# Fitting a helical minibinder to a GNAT acetyltransferase

A leucine on one of the target's strands is the landmark of this site, touched by both helices of the starting binder. The target is a GNAT acetyltransferase from the Rhizobium/Agrobacterium group, and the binder has 68 residues. All structures and binding outcomes here are computed, not measured.

Target sequence: MKEMCPVDIAPLGMSVVITPLRDPLAGGVMPLAEAARQEGYSHILRIAEEWSSGINRFERRGESLLGAHDQGLLIAVGGMTIEPTRADWLRMRRFYVSREYRGGGIGRRLAEYLLEHARSFTSVVTVHAGSDDASRFWQAMGFLPLTGESYTHTLRLT

Starting binder: NKKKKLIKELESLLKVLKEQIKQFKKNVEKKAKAGKLTPEQLRRLLNFLRSFEAFAKMMGSIIKELKK

This is the structural model for those sequences.
Amino acid sequence: MKEMCPVDIAPLGMSVVITPLRDPLAGGVMPLAEAARQEGYSHILRIAEEWSSGINRFERRGESLLGAHDQGLLIAVGGMTIEPTRADWLRMRRFYVSREYRGGGIGRRLAEYLLEHARSFTSVVTVHAGSDDASRFWQAMGFLPLTGESYTHTLRLT
Amino acid sequence: NKKKKLIKELESLLKVLKEQIKQFKKNVEKKAKAGKLTPEQLRRLLNFLRSFEAFAKMMGSIIKELKK
């Protein structure tokens, strides 16, 4: 009997659609925020809190918030705000991919869309990587590590 | 009056979420029957569904408490 070879099965990420997340509540951020909370992350719930209060709606020049949906369910988010220490720069913010969708390149796709968007607004993007895994992800995207700042990595856009 | 508007907004979000979960589940079943999911992919999608179903139940409980 010949060995069965799995062919033509698409990665889970192939049906994922990335679009602006203009209303995080209507876009489904709360179930994702609860998933993030169960992993010990509070920064996704903060999207909903800051949106509702009006303190951060990702509306300043160059700011953006993207959602990744699979058949209408929000499975990942990623965004950019103005860099707090340099008003002409942008900072990657609010990245989270549902555990079940990791390893399929969704985080990379979100980051690529945001970097392409950022080219119209700035020459430098920053990020704060809170773990070694996050640092490796951002370095794979071309970010360079540094010390002595409130951000941990930068990327100069061409 | 603020509370009544919050309850209506939560009910609307819950209704949409429940419909999305239902359609997602149908599509997972369809893909599984068609042999378009590995066993690991199926396990991941079922776990994802369980987490969203649990959130929907929690949201329903919160709405019920707010209405008391």

That leucine, the target's Leu73, meets Gln20 and Phe24 from binder helix 1 and Phe48 and Phe52 from helix 2. Every swap is in the binder, and each mutant is built on and compared with the best design so far.

## 1. Gln23→Thr/Leu45→Met/Phe48→Tyr

Gln23→Thr/Leu45→Met/Phe48→Tyr is predicted to be beneficial, and all three swaps carry forward. Tyr48 keeps the ring's packing against target Leu73, Ile75, Ser98, Glu100 and Tyr101 and adds a hydrogen bond to the Leu74 backbone, a plausible but unisolated source of the gain. Met45 keeps target Leu12 but loses Tyr101, while Thr23 grazes target Gln71. Binder Gln20 leaves target Leu73 and moves its hydrogen bond from the backbone of Gly72 to that of Ala26.

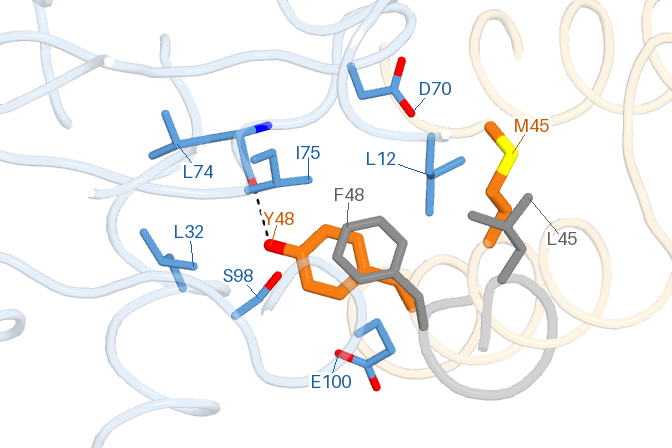
Phe48→Tyr and Leu45→Met near target Leu12, Leu74 and Ile75, with old side chains gray, new ones orange and target residues blue. These views use one predicted model apiece and draw its polar contacts as dashes; the text goes by what most predictions agree on, which may be fewer bonds.

## 2. Phe24→Arg/Arg44→Gln

With Phe24→Arg/Arg44→Gln, the design is far less likely to bind, by the model. Phe24 had covered target Asp70, Gln71 and Leu73, and Arg44 had hydrogen-bonded to the target backbone at Glu100 and Arg102. The mutant cannot be placed reliably, so disruption of both helices' contacts is only an inference.

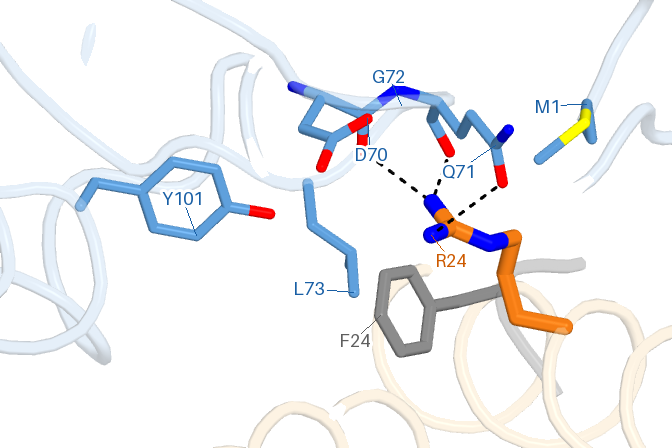
Phe24→Arg beside target Asp70, Gln71 and Leu73.

## 3. Asn47→Asp/Phe52→Ser/Phe55→Leu

Asn47→Asp/Phe52→Ser/Phe55→Leu, all in helix 2, is predicted to be strongly deleterious. Asp47 loses the hydrogen bond to target Glu100 and may repel it. Little Ser52 hardly reaches target Pro31 and Leu73, where the ring had packed, although Leu55 still meets target Met30, Pro31 and Glu34.

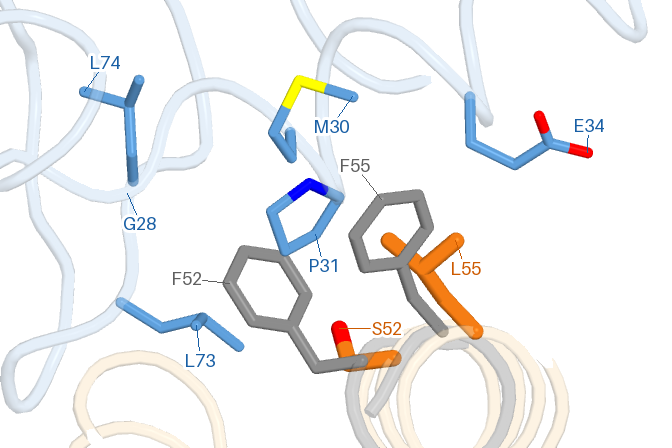
Phe55→Leu and Phe52→Ser with target Met30, Pro31, Glu34 and Leu73.

## 4. Gln41→Lys/Phe55→Leu

The model makes Gln41→Lys/Phe55→Leu much less likely to bind and gives no trustworthy arrangement. Gln41, in helix 2, had hydrogen-bonded to the target's Ala10 backbone and leaned on Leu12. Leu55 recurs from mutant 3, suggesting that the aromatic ring matters, though other swaps accompany it both times.

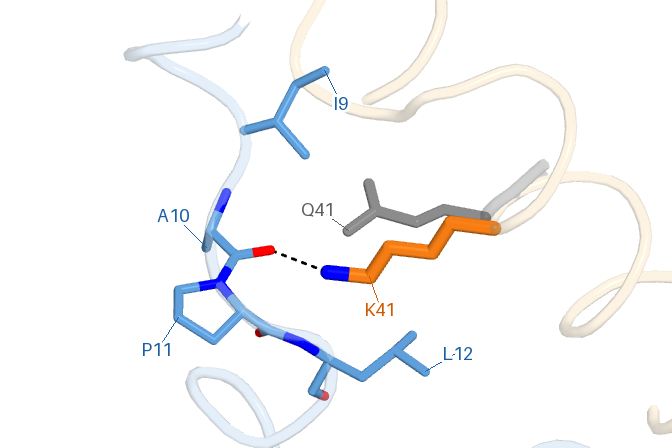
Gln41→Lys near target Ala10 and Leu12.

## 5. Leu13→Ile/Lys31→His

Leu13→Ile/Lys31→His, in helix 1, is predicted to be deleterious. Ile13 still rests on target Leu25, and His31, like the lysine, only brushes target Gln71. The cost may lie farther away, where binder Thr38 leaves target Ile9 and binder Gln41 loses its hydrogen bond.

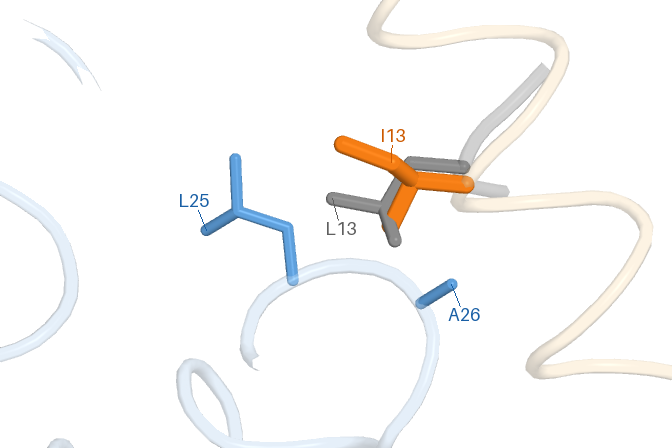
Leu13→Ile next to target Leu25 and Ala26.

## 6. Ile21→Leu/Phe24→His/Tyr48→Glu

For Ile21→Leu/Phe24→His/Tyr48→Glu, the prediction is severely deleterious, with no dependable complex to inspect. Ile21 had only skimmed target Leu73, but both rings had packed broadly. Glutamate at 48 would bring a negative charge near the target's hydrophobic Ile75 and acidic Glu100, probably a poor match.

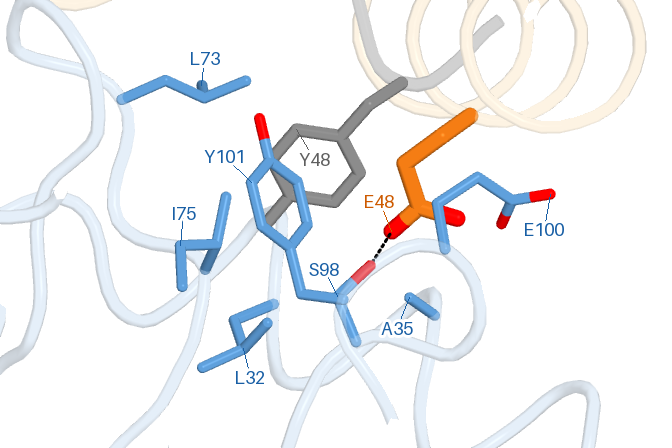
Tyr48→Glu among target Leu73, Ile75, Glu100 and Tyr101.

## 7. Leu13→Ile/Lys31→Arg

Leu13→Ile/Lys31→Arg is less likely to bind, by the model. The contacts do not explain why: Ile13 keeps target Leu25, and Arg31 stays at the fringe of target Ser15 and Gln71. Ile13, shared with mutant 5, is a suspect because β-branched residues suit helices less well than leucine.

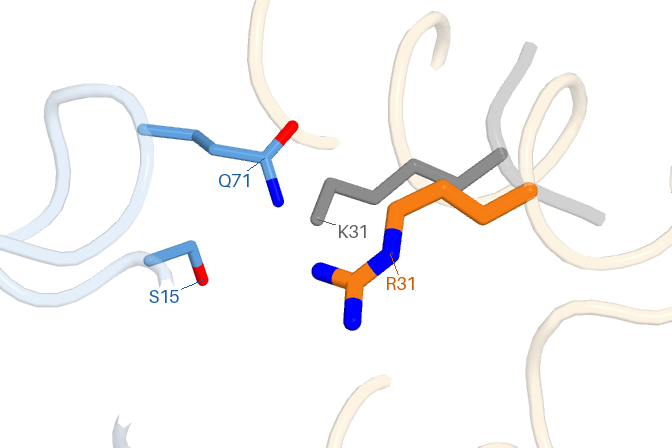
Lys31→Arg alongside target Ser15 and Gln71.

## 8. Tyr48→Arg/Phe55→Trp

Tyr48→Arg/Phe55→Trp is predicted to be highly deleterious. Arg48 forms a salt bridge with target Glu100 but gives up Leu73 and Leu74, including the backbone hydrogen bond. Trp55 keeps the phenylalanine's partners. The charge pair seems a poor substitute for ring packing, though tryptophan's bulk could also contribute.

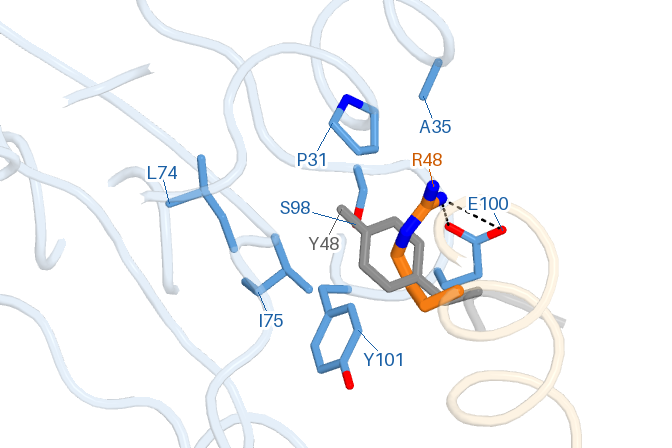
Tyr48→Arg with target Leu74, Ile75, Glu100 and Tyr101.

## 9. Gln41→Glu/Phe52→Leu

After Gln41→Glu/Phe52→Leu, binding is modelled as far less likely, and the binder's placement is uncertain. Glutamate lacks the amide donor that Gln41 probably offers the target's Ala10 backbone. Leucine also presents less surface to target Pro31 and Leu73, so either swap may be responsible.

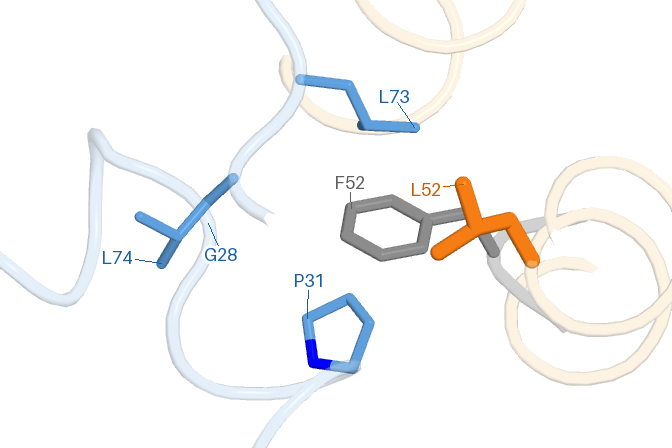
Phe52→Leu near target Pro31 and Leu73.

## 10. Lys31→Glu/Asn47→Pro/Tyr48→Phe

The prediction for Lys31→Glu/Asn47→Pro/Tyr48→Phe is deleterious. Pro47 loses asparagine's hydrogen bond to target Glu100 and may strain helix 2. Phe48, lacking the hydroxyl, lets go of target Leu74, although its backbone now bonds to target Glu100. Glu31 remains peripheral.

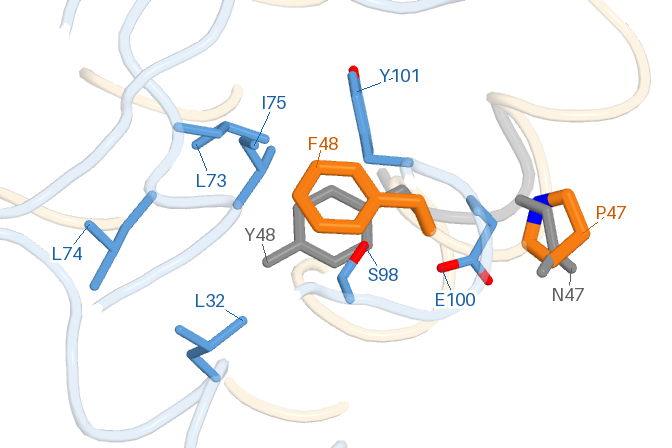
Tyr48→Phe and Asn47→Pro beside target Leu74, Ile75 and Glu100.

## 11. Lys36→Ser/Arg44→Val

By the model, Lys36→Ser/Arg44→Val is less likely to bind. Position 36, in the binder's loop, just grazes target Ile9 either way. Val44 packs against target Leu12 and Glu100 but cannot supply arginine's hydrogen bonds to the target backbone, which is the likelier cost.

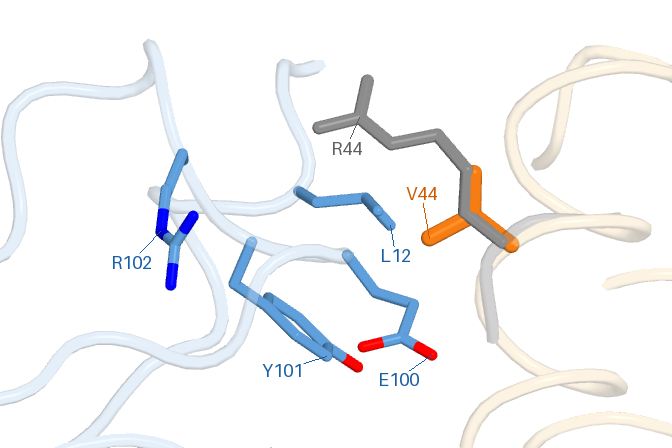
Arg44→Val with target Leu12, Glu100 and Arg102.

## 12. Leu13→Met/Tyr48→Phe

Leu13→Met/Tyr48→Phe is predicted to be strongly deleterious. Met13 nearly loses target Leu25, and Phe48 again forfeits the bond to target Leu74. Binder Gln20 also trades its hydrogen bond to target Ala26 for packing against Leu73. Several small losses may be adding up.

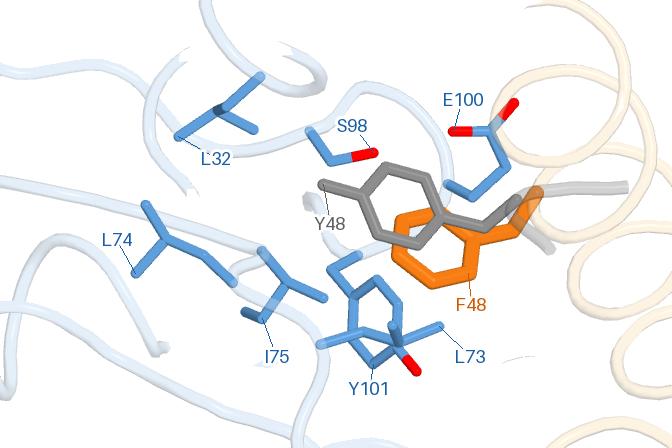
Tyr48→Phe among target Leu73, Leu74, Ile75 and Tyr101.

## 13. Met45→Leu/Tyr48→Phe/Phe52→His

Met45→Leu/Tyr48→Phe/Phe52→His is predicted to be roughly neutral and is not kept. Phe48 loses target Leu74, but Leu45 regains target Tyr101, and His52 holds the old ring's contacts with target Pro31 and Leu73. The Tyr48 hydroxyl thus appears dispensable here, perhaps because the other swaps compensate.

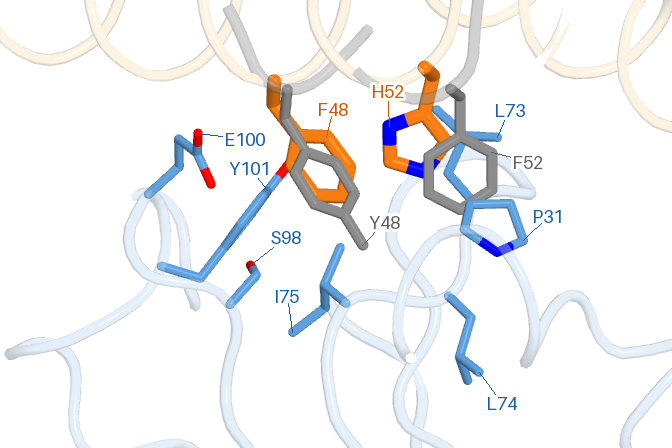
Tyr48→Phe and Phe52→His near target Pro31, Leu73 and Leu74.

## 14. Leu13→Met/Gln20→Asp/Gln41→Ala

With Leu13→Met/Gln20→Asp/Gln41→Ala, the model finds binding much less likely. The shorter Asp20 and Ala41 lose their hydrogen bonds to the target backbone at Ala26 and Ala10, respectively, and Met13 shifts from target Leu25 to Met30. Glutamine's reach and donor group may be what is missing.

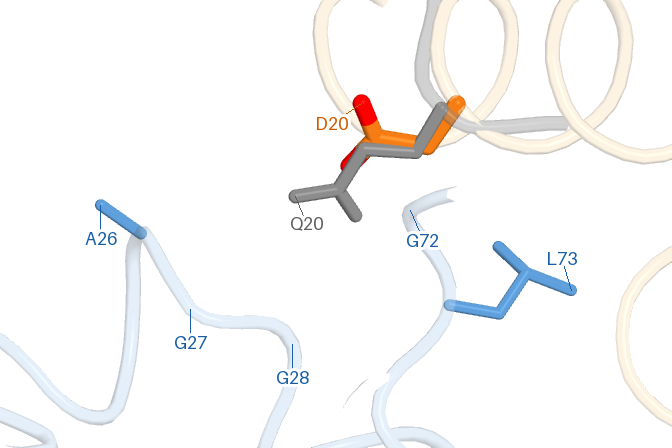
Gln20→Asp with target Ala26, Gly72 and Leu73.

## 15. Lys36→Arg/Gln41→Arg/Phe52→Ile

Lys36→Arg/Gln41→Arg/Phe52→Ile is about as likely to bind, by the model, so the best design so far stands. Arg41 bonds to the target backbone at Glu100 instead of Ala10 and packs against Leu12 and Tyr101. Ile52 retains target Pro31 and Leu73, while Arg36 finds no lasting partner. The new contacts may offset lost packing at binder Met45 and the lost hydrogen bond at binder Asn47.

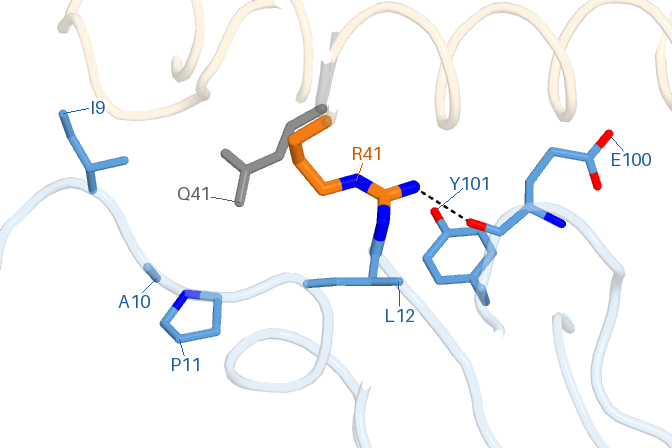
Gln41→Arg beside target Ala10, Leu12, Glu100 and Tyr101.

## 16. Phe24→Tyr/Phe52→Asn

Phe24→Tyr/Phe52→Asn is predicted to be beneficial, and both swaps are kept. Tyr24 preserves the packing against target Asp70, Gln71 and Leu73 and adds a hydrogen bond to target Tyr101. Asn52 keeps target Leu73 but releases Pro31. The added bond is an appealing explanation, though neither swap is tested alone.

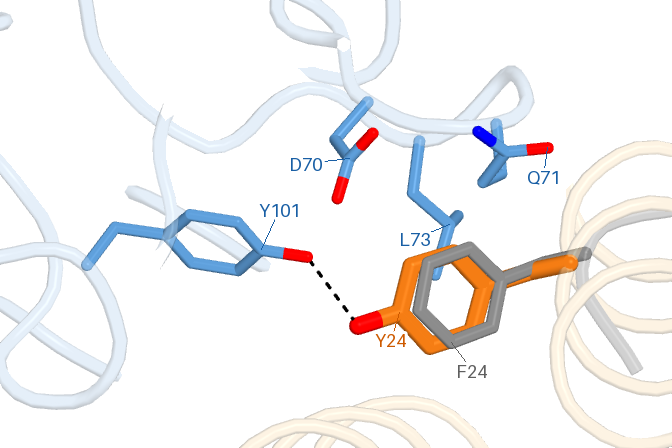
Phe24→Tyr with target Asp70, Gln71, Leu73 and Tyr101.

## What this target wants

Mutant 16 is the best overall, with a confidently modelled interface and better predicted binding than the start. It carries Gln23→Thr/Phe24→Tyr/Leu45→Met/Phe48→Tyr/Phe52→Asn.

Final binder: NKKKKLIKELESLLKVLKEQIKTYKKNVEKKAKAGKLTPEQLRRMLNYLRSNEAFAKMMGSIIKELKK

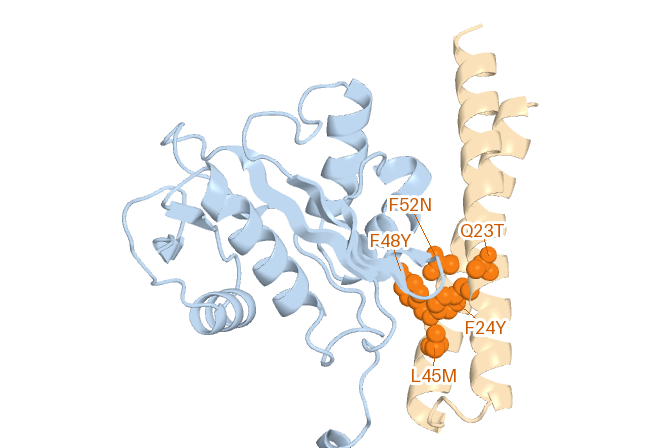
The final complex, with the target pale blue, the binder pale orange and side chains that differ from the start as orange spheres.

Because every mutant combines swaps, preferences at single positions are inferences. The predictions favor aromatic rings at binder positions 24 and 48, flanking target Leu73, especially tyrosines that also hydrogen-bond to target Tyr101 and the Leu74 backbone. Around them, they favor hydrogen-bond donors on the binder: Gln20, Arg44, Asn47, and glutamine or arginine at 41. They also favor keeping Leu13 against target Leu25, and Phe55 against target Met30, Pro31 and Glu34.

Binder position 52 seems not to need a ring, since asparagine and isoleucine are tolerated alongside histidine, although serine and leucine appear in much poorer mutants. The predictions argue against charges at 24 or 48, proline or aspartate at 47, and shortening the side chains at 20, 41 and 44 that reach the target's backbone.